The target is sporulation protein YabP from Anoxybacter fermentans.

Target sequence: MSSFEHKGENHEFTLTNRKYLSMSGVKEVISYNEHQIHLETVQGSCLVKGNGLNIQHLNLENGKLVVEGEISTIDYNVSGGRGFINRIFK

Starting antibody Fv, numbered sequentially along each chain: VH: EVQLQQSGPGLVKPSQTLSLTCAISGDSITSGNADWNWIRQSPSRGLEWLGRTSPYSSGRNDYAVSVKSRITINPDTSKNQFSLQLNSVTPEDTAVYYCARKGSIIDGRTLSRVIDVWGQGTMVTVSS VL: QAVVTQPASVSGSPGQSITISCTGTSSDVDVLEFVSWYQQHPGKAPKLIIYEVSKRPSGISYRFSGSKSGNTASLTISGLQAEDEANYYCSSYFGEISFGGGTKVTVL

Folding the sequences together gives this model.
Amino acid sequence: MSSFEHKGENHEFTLTNRKYLSMSGVKEVISYNEHQIHLETVQGSCLVKGNGLNIQHLNLENGKLVVEGEISTIDYNVSGGRGFINRIFK
Amino acid sequence: EVQLQQSGPGLVKPSQTLSLTCAISGDSITSGNADWNWIRQSPSRGLEWLGRTSPYSSGRNDYAVSVKSRITINPDTSKNQFSLQLNSVTPEDTAVYYCARKGSIIDGRTLSRVIDVWGQGTMVTVSS
Amino acid sequence: QAVVTQPASVSGSPGQSITISCTGTSSDVDVLEFVSWYQQHPGKAPKLIIYEVSKRPSGISYRFSGSKSGNTASLTISGLQAEDEANYYCSSYFGEISFGGGTKVTVL
């Protein structure tokens, strides 16, 4: 019986029909509008681009995010942001 | 307080179009925190989601696969209302039709969208 | 095809606890991640009683609780009262909203 190692929270996503994005390991939402969502994840900064983007579920305590819309790009080649209070929680 | 008030005929002949309207008070149809839905209920199928309109998301509409070929949901932002049109109805479309808001509940560091407000329901019978 | 299933009926005596199950029909997608529960009395619209598995909206009695384990979500009504006699629906969300077939709760 091999030992297993406890890891921190994983970062995964599932994109269904380019319309439904479910993502884990989200640390913060830096900025968003219906065209872009800029995230900090446990695996670095991530920029989601598309049209009509709408956050359906967000829980920063367990790192879950669900976005709907027409998703065109999920890009990890972006500069990180500093932790800011997101407008969605104001 | 958000309220949804439905209107429309309760009797529709087979092959015609079912048409209902839902008026919104206490919220705006263009709110970025809500989607506007139609749901129906029949003894044989129970509660069935039909579709939604999301005016914030560039007016995106999403429809259940089961009715996608026959359904249209239209927002009317000037009247703060949204409508349901279901074409080519049969007696199997007989049901109580509800409009519903999928609103946002924000609690601490979470946001959840959930159907939280329902209209009063409209019984629609499809019969000759 | 149903995305989630529920028992057709559950009964209990006043003061008892009852549990209603909501089981996903597929293991490919976690359809219960955001499960909600609705209570519907005869002639009335459904009313939200639990969202996001276990959260109660304002005004909902602590007697109502929700949980999830594996591919089954549960609604528990403790201290059963006559006014709890109603139909109860679970719903799931994955691009579309799906409802269970409903469970009639009878208070004996």

All structures and effects of substitutions described here come from computational prediction, not from measurement.

Q: If we change heavy-chain D to S at position 35 and K to H at position 102, should we expect the binder to improve?

A: No, expect a decline. Heavy-chain K102 hydrogen-bonds to target Q56, which histidine only grazes, and position 35 loses its faint contact with target N54 and Q56. Lysine's reach may matter, but either substitution could be responsible. The starting design remains the current lead.

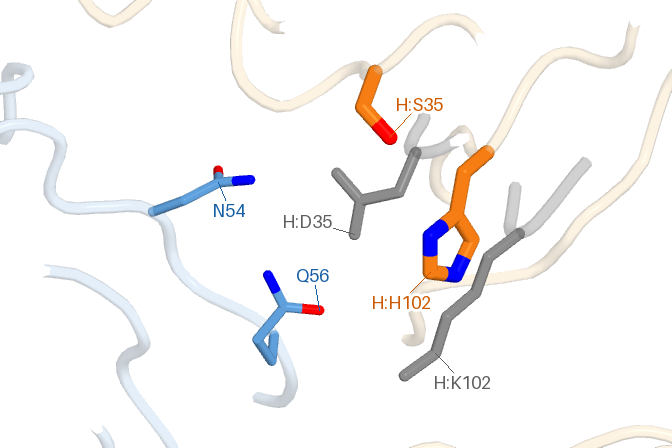
Heavy-chain K to H at position 102 and D to S at position 35 near target N54 and Q56, with old side chains gray, new ones orange and target residues blue. Dashes in these pictures mark polar contacts in a single prediction; the description keeps to bonds found in a majority of the models.

Q: How does predicted affinity respond to heavy-chain D to N at position 35 and S to N at position 57, with light-chain G to Y at position 95?

A: Predicted affinity falls. Light-chain Y95 gains a hydrogen bond to target N17 and rests against K19 and Y20, but light-chain Y93 loses its hold on target E68. Heavy-chain N57 only brushes target G52, where serine sits snugly. The three effects cannot be separated.

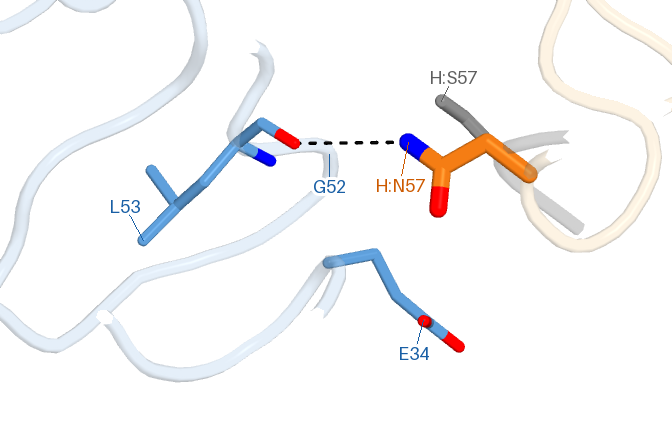
Heavy-chain S to N at position 57 near target E34, G52 and L53, with the old binder overlaid on the new pose.

Q: Is a mutant with heavy-chain D to G at position 35 and light-chain F to W at position 34 predicted to be stronger, weaker or unchanged?

A: A much weaker binder is predicted, with no reliable placement on the target. Light-chain F34 lies against target H57 and V66, where tryptophan may be too large, though the heavy-chain glycine could equally be the cause.

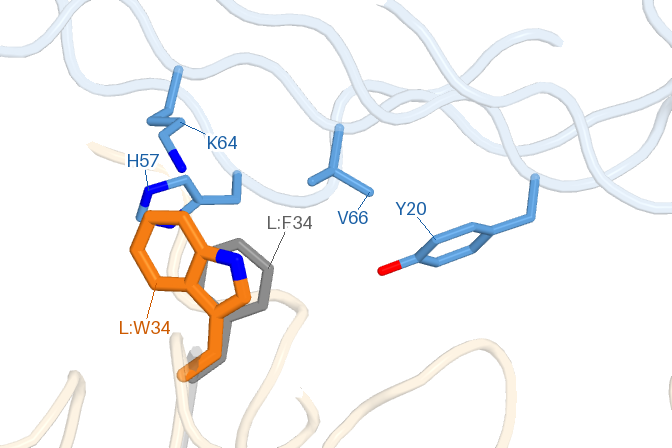
Light-chain F to W at position 34, overlaid on the earlier pose near target H57 and V66.

Q: With heavy-chain K to S at position 102 and R to W at position 113, would the binder lose grip?

A: Yes, its predicted grip loosens greatly, and its position becomes uncertain. Heavy-chain K102 hydrogen-bonds to target Q56, while heavy-chain R113 bonds to target N54 and the backbones of I55 and Q56. A short serine and a bulky ring probably serve this polar stretch poorly.

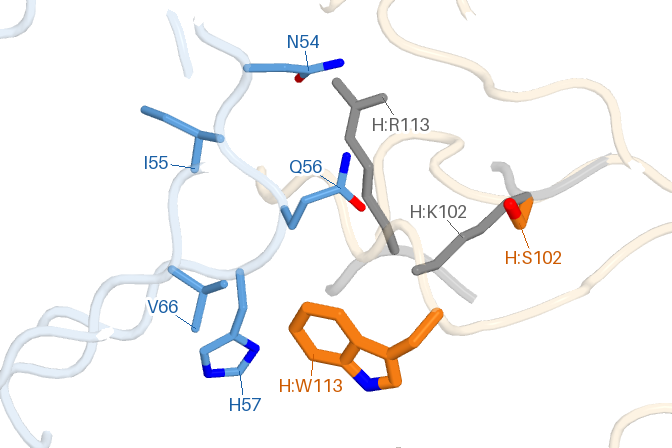
Heavy-chain R to W at position 113 and K to S at position 102, overlaid on the earlier pose near target N54, I55 and Q56.

Q: Should we expect an improvement from light-chain G to L at position 95?

A: Yes, improvement is expected. Glycine hardly reaches target Y20 and E68, whereas leucine settles against T16 and Y20. The added nonpolar contact apparently outweighs the loss of hydrogen bonds from heavy-chain R60 to target G52 and light-chain Y93 to target E68. This mutant becomes the current lead.

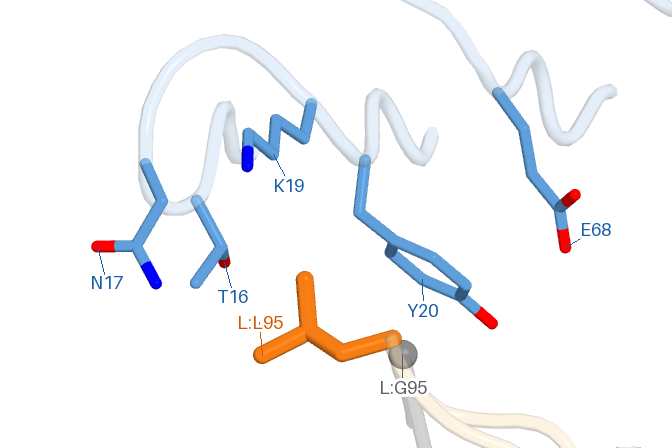
Light-chain G to L at position 95 near target T16, Y20 and E68.

Q: Describe the change in predicted affinity from heavy-chain S to D at position 112 and R to K at position 113, with light-chain F to Y at position 34.

A: Predicted affinity rises. Heavy-chain D112 hydrogen-bonds to target H57, which serine only skims. Heavy-chain K113 keeps the backbone bond to target Q56 and adds a bond to N54, which heavy-chain Y56 now also leans on. Light-chain Y34 still covers target H57 and V66. The new polar contacts may explain the gain, though no substitution is isolated. All three enter the current lead.

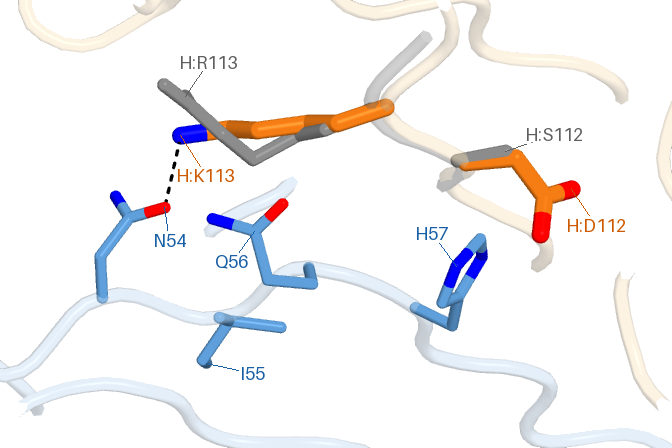
Heavy-chain R to K at position 113 and S to D at position 112 beside target N54 through H57.

Q: Sort heavy-chain D to Q at position 112 by predicted binding: stronger, weaker or no change.

A: No real change is predicted. Glutamine keeps the hydrogen bond to target H57 and adds some packing, suggesting that the bond matters more than a negative charge. The current lead keeps aspartate.

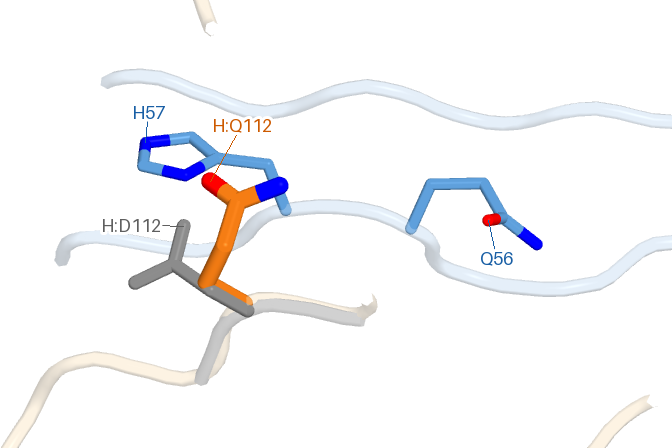
Heavy-chain D to Q at position 112 near target Q56 and H57.

Q: Would heavy-chain Y to Q at position 56 loosen the binder's grip?

A: Yes, the modelled grip loosens sharply. Tyrosine both hydrogen-bonds to target N54 and lies against it, while glutamine makes no lasting contact. The binder shifts, and light-chain F94 leaves target T16 and Y20. The ring seems to give support that a flexible amide cannot.

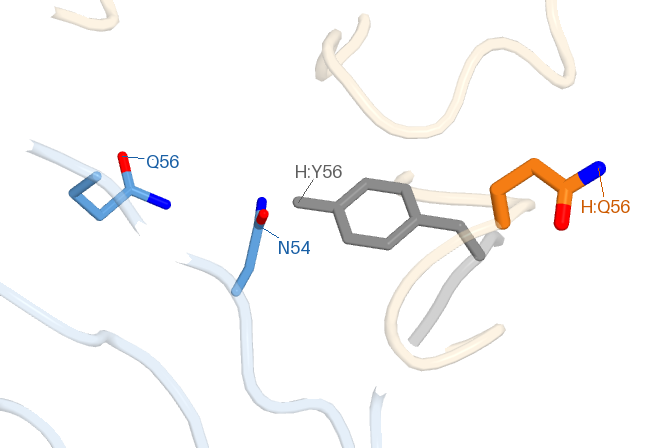
Heavy-chain Y to Q at position 56 near target N54 and Q56.

Q: If we introduce light-chain Y to K at position 34, should the binder improve?

A: No, expect a decline. Lysine still touches target H57 and gains a hydrogen bond to the Q56 backbone, but gives up V66. A ring probably covers that nonpolar side chain better than a slender, charged residue does.

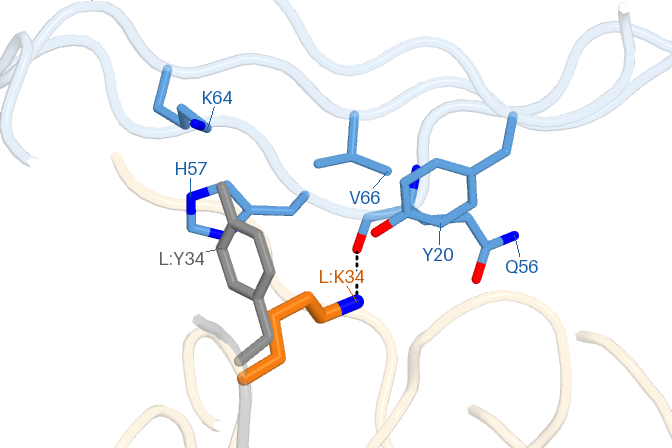
Light-chain Y to K at position 34 near target Q56, H57 and V66.

Q: What happens to predicted affinity with heavy-chain Y to D at position 56 and K to N at position 113?

A: Predicted affinity falls steeply, and the binder shifts. Heavy-chain N113 keeps the backbone pairing with target Q56, but both substituted positions lose target N54. This fits a need for the tyrosine, although shortening the lysine may contribute.

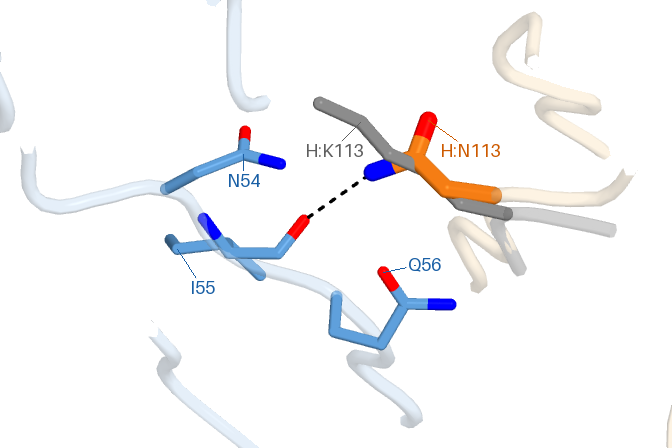
Heavy-chain K to N at position 113 near target N54, I55 and Q56.

Q: Where does heavy-chain T to I at position 110 belong: stronger, weaker or unchanged predicted binding?

A: Predicted binding is far weaker, and no dependable complex emerges. Threonine rests on target N59, between heavy-chain R109 and L111, which pair with the target's backbone. A larger side chain without the hydroxyl may disturb that pairing.

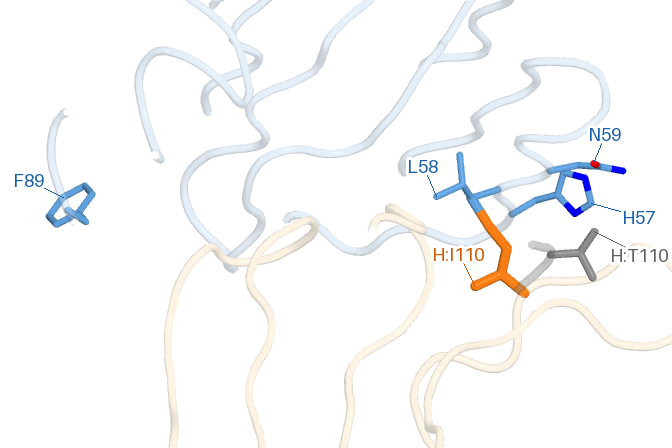
Heavy-chain T to I at position 110 near target L58 and N59.

Q: If light-chain F to Y at position 94 were made, would the binder lose grip?

A: Yes, its predicted grip becomes much looser. Phenylalanine nestles against target T16 and Y20, but tyrosine finds no stable contact. The binder moves, and heavy-chain Y56 loses target N54. The added hydroxyl may lack room or a polar partner.

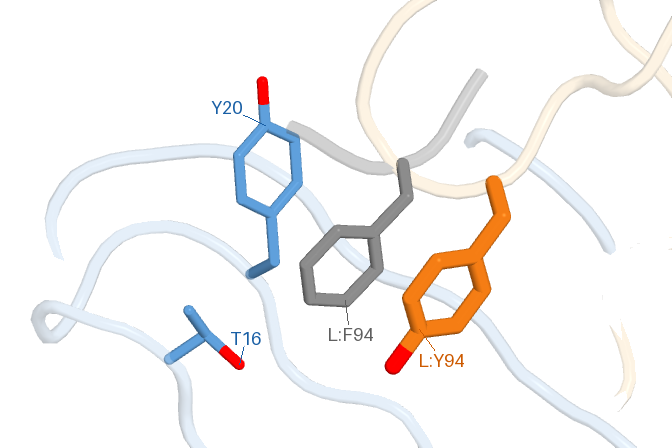
Light-chain F to Y at position 94 near target T16 and Y20.

Q: Should we expect heavy-chain D to H at position 35 to improve the binder?

A: No, expect a large decline, with no trustworthy binding arrangement. Aspartate only grazes target Q56, so direct contacts do not explain the loss. It may instead help shape the antibody's own loops.

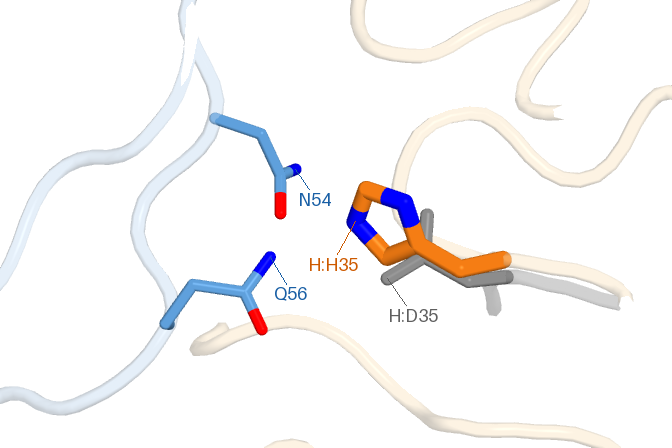
Heavy-chain D to H at position 35, overlaid on the earlier pose near target N54 and Q56.

Q: Describe how predicted affinity responds to heavy-chain D to S at position 35 and S to D at position 58.

A: Predicted affinity drops sharply, and the mutant cannot be placed with confidence. Heavy-chain S58 hydrogen-bonds to target E34, which would probably repel an aspartate. However, every mutant that replaces heavy-chain D35 fares worse, so repulsion need not be the cause.

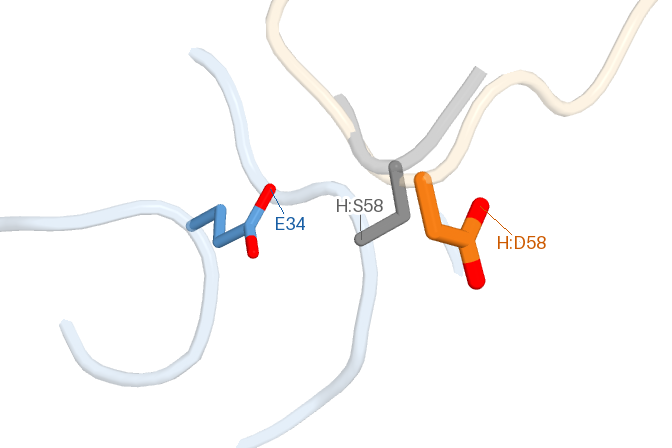
Heavy-chain S to D at position 58, overlaid on the earlier pose near target E34.

Q: Sort this mutant as a stronger, weaker or unchanged predicted binder: heavy-chain Y to S at position 56, R to S at position 60 and T to W at position 110.

A: It is a far weaker predicted binder, with no settled placement. In the current lead, these positions touch target N54, the G52 and G69 pair, and N59, respectively. Heavy-chain positions 56 and 110 are each sensitive when changed alone, so several losses may combine.

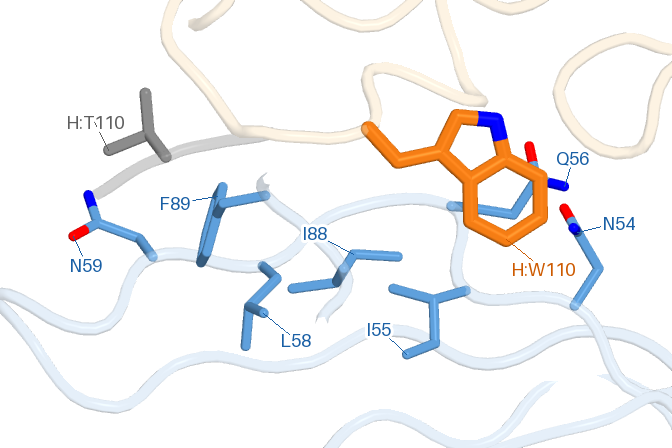
Heavy-chain T to W at position 110, overlaid on the earlier pose near target L58, N59 and F89.

Q: Would the binder lose grip with heavy-chain S to Q at position 58 and light-chain Y to S at position 93?

A: No, its predicted grip tightens. Heavy-chain Q58 still hydrogen-bonds to target E34, and light-chain position 93 only skims target Y20 and E68 with either residue. The contacts do not explain the gain or show which substitution supplies it. Both join the current lead.

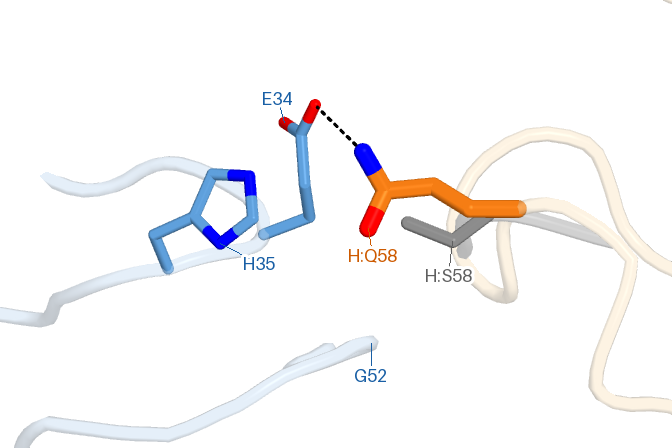
Heavy-chain S to Q at position 58 near target E34, H35 and G52.

Q: If we introduce heavy-chain R to F at position 109 and T to M at position 110, should we expect improvement?

A: No, expect a decline. Contacts with target L60 and N59 persist, including the backbone bond, but heavy-chain Q58 loses its hydrogen bond to target E34. The cost may therefore be indirect.

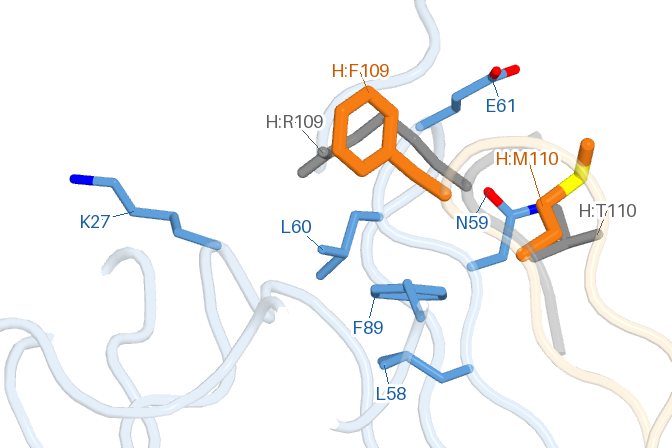
Heavy-chain R to F at position 109 and T to M at position 110 near target N59, L60 and E61.

Q: How does predicted affinity change with heavy-chain Y to V at position 56 and R to E at position 109?

A: Predicted affinity falls a long way. The binder shifts, position 56 loses target N54 and Q56, and position 109 loses target L60. Removing the tyrosine could be enough, though the charge reversal may add to the damage.

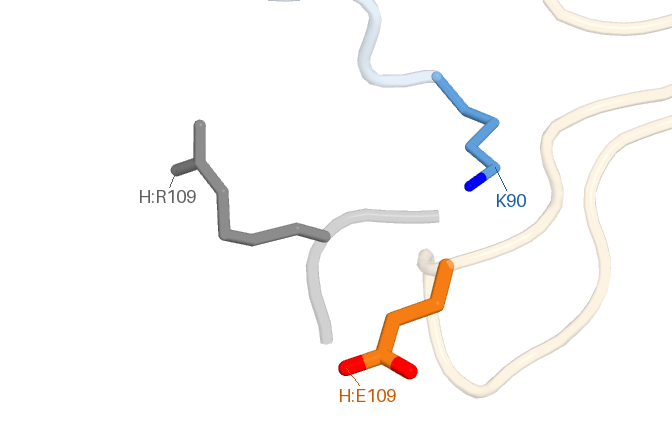
Heavy-chain R to E at position 109 with target K90, the old binder overlaid on the new pose.

The best design overall is predicted to bind far better than the start, with a confidently modelled interface. It carries heavy-chain Q58, D112 and K113 and light-chain Y34, S93 and L95.

Final sequence: VH: EVQLQQSGPGLVKPSQTLSLTCAISGDSITSGNADWNWIRQSPSRGLEWLGRTSPYSQGRNDYAVSVKSRITINPDTSKNQFSLQLNSVTPEDTAVYYCARKGSIIDGRTLDKVIDVWGQGTMVTVSS VL: QAVVTQPASVSGSPGQSITISCTGTSSDVDVLEYVSWYQQHPGKAPKLIIYEVSKRPSGISYRFSGSKSGNTASLTISGLQAEDEANYYCSSSFLEISFGGGTKVTVL

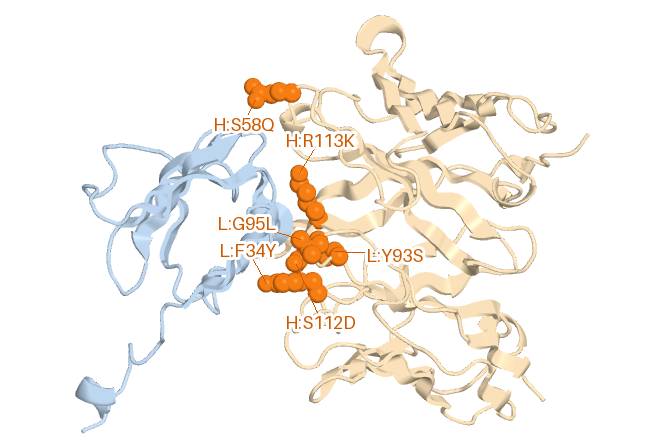
The final complex, with the target pale blue, the binder pale orange and side chains that differ from the start as orange spheres.

The predictions favor a binder whose heavy-chain positions 109, 111 and 113 pair backbone to backbone with target L60, L58 and Q56. Around that pairing, they favor heavy-chain threonine at 110, long basic residues at 102 and 113, a hydrogen-bond partner for target H57 at 112, tyrosine at 56 against target N54, and a neutral polar residue at 58 for target E34. Salt bridges link heavy-chain R52 to target E68 and light-chain E33 to target K64.

On the light chain, they favor tyrosine or phenylalanine at 34 over target H57 and V66, and nonpolar F94 and L95 against target T16 and Y20. They argue against lysine at light-chain 34, an added hydroxyl at light-chain 94, larger nonpolar residues at heavy-chain 110, and replacing heavy-chain Y56 or D35, however little that aspartate touches the target.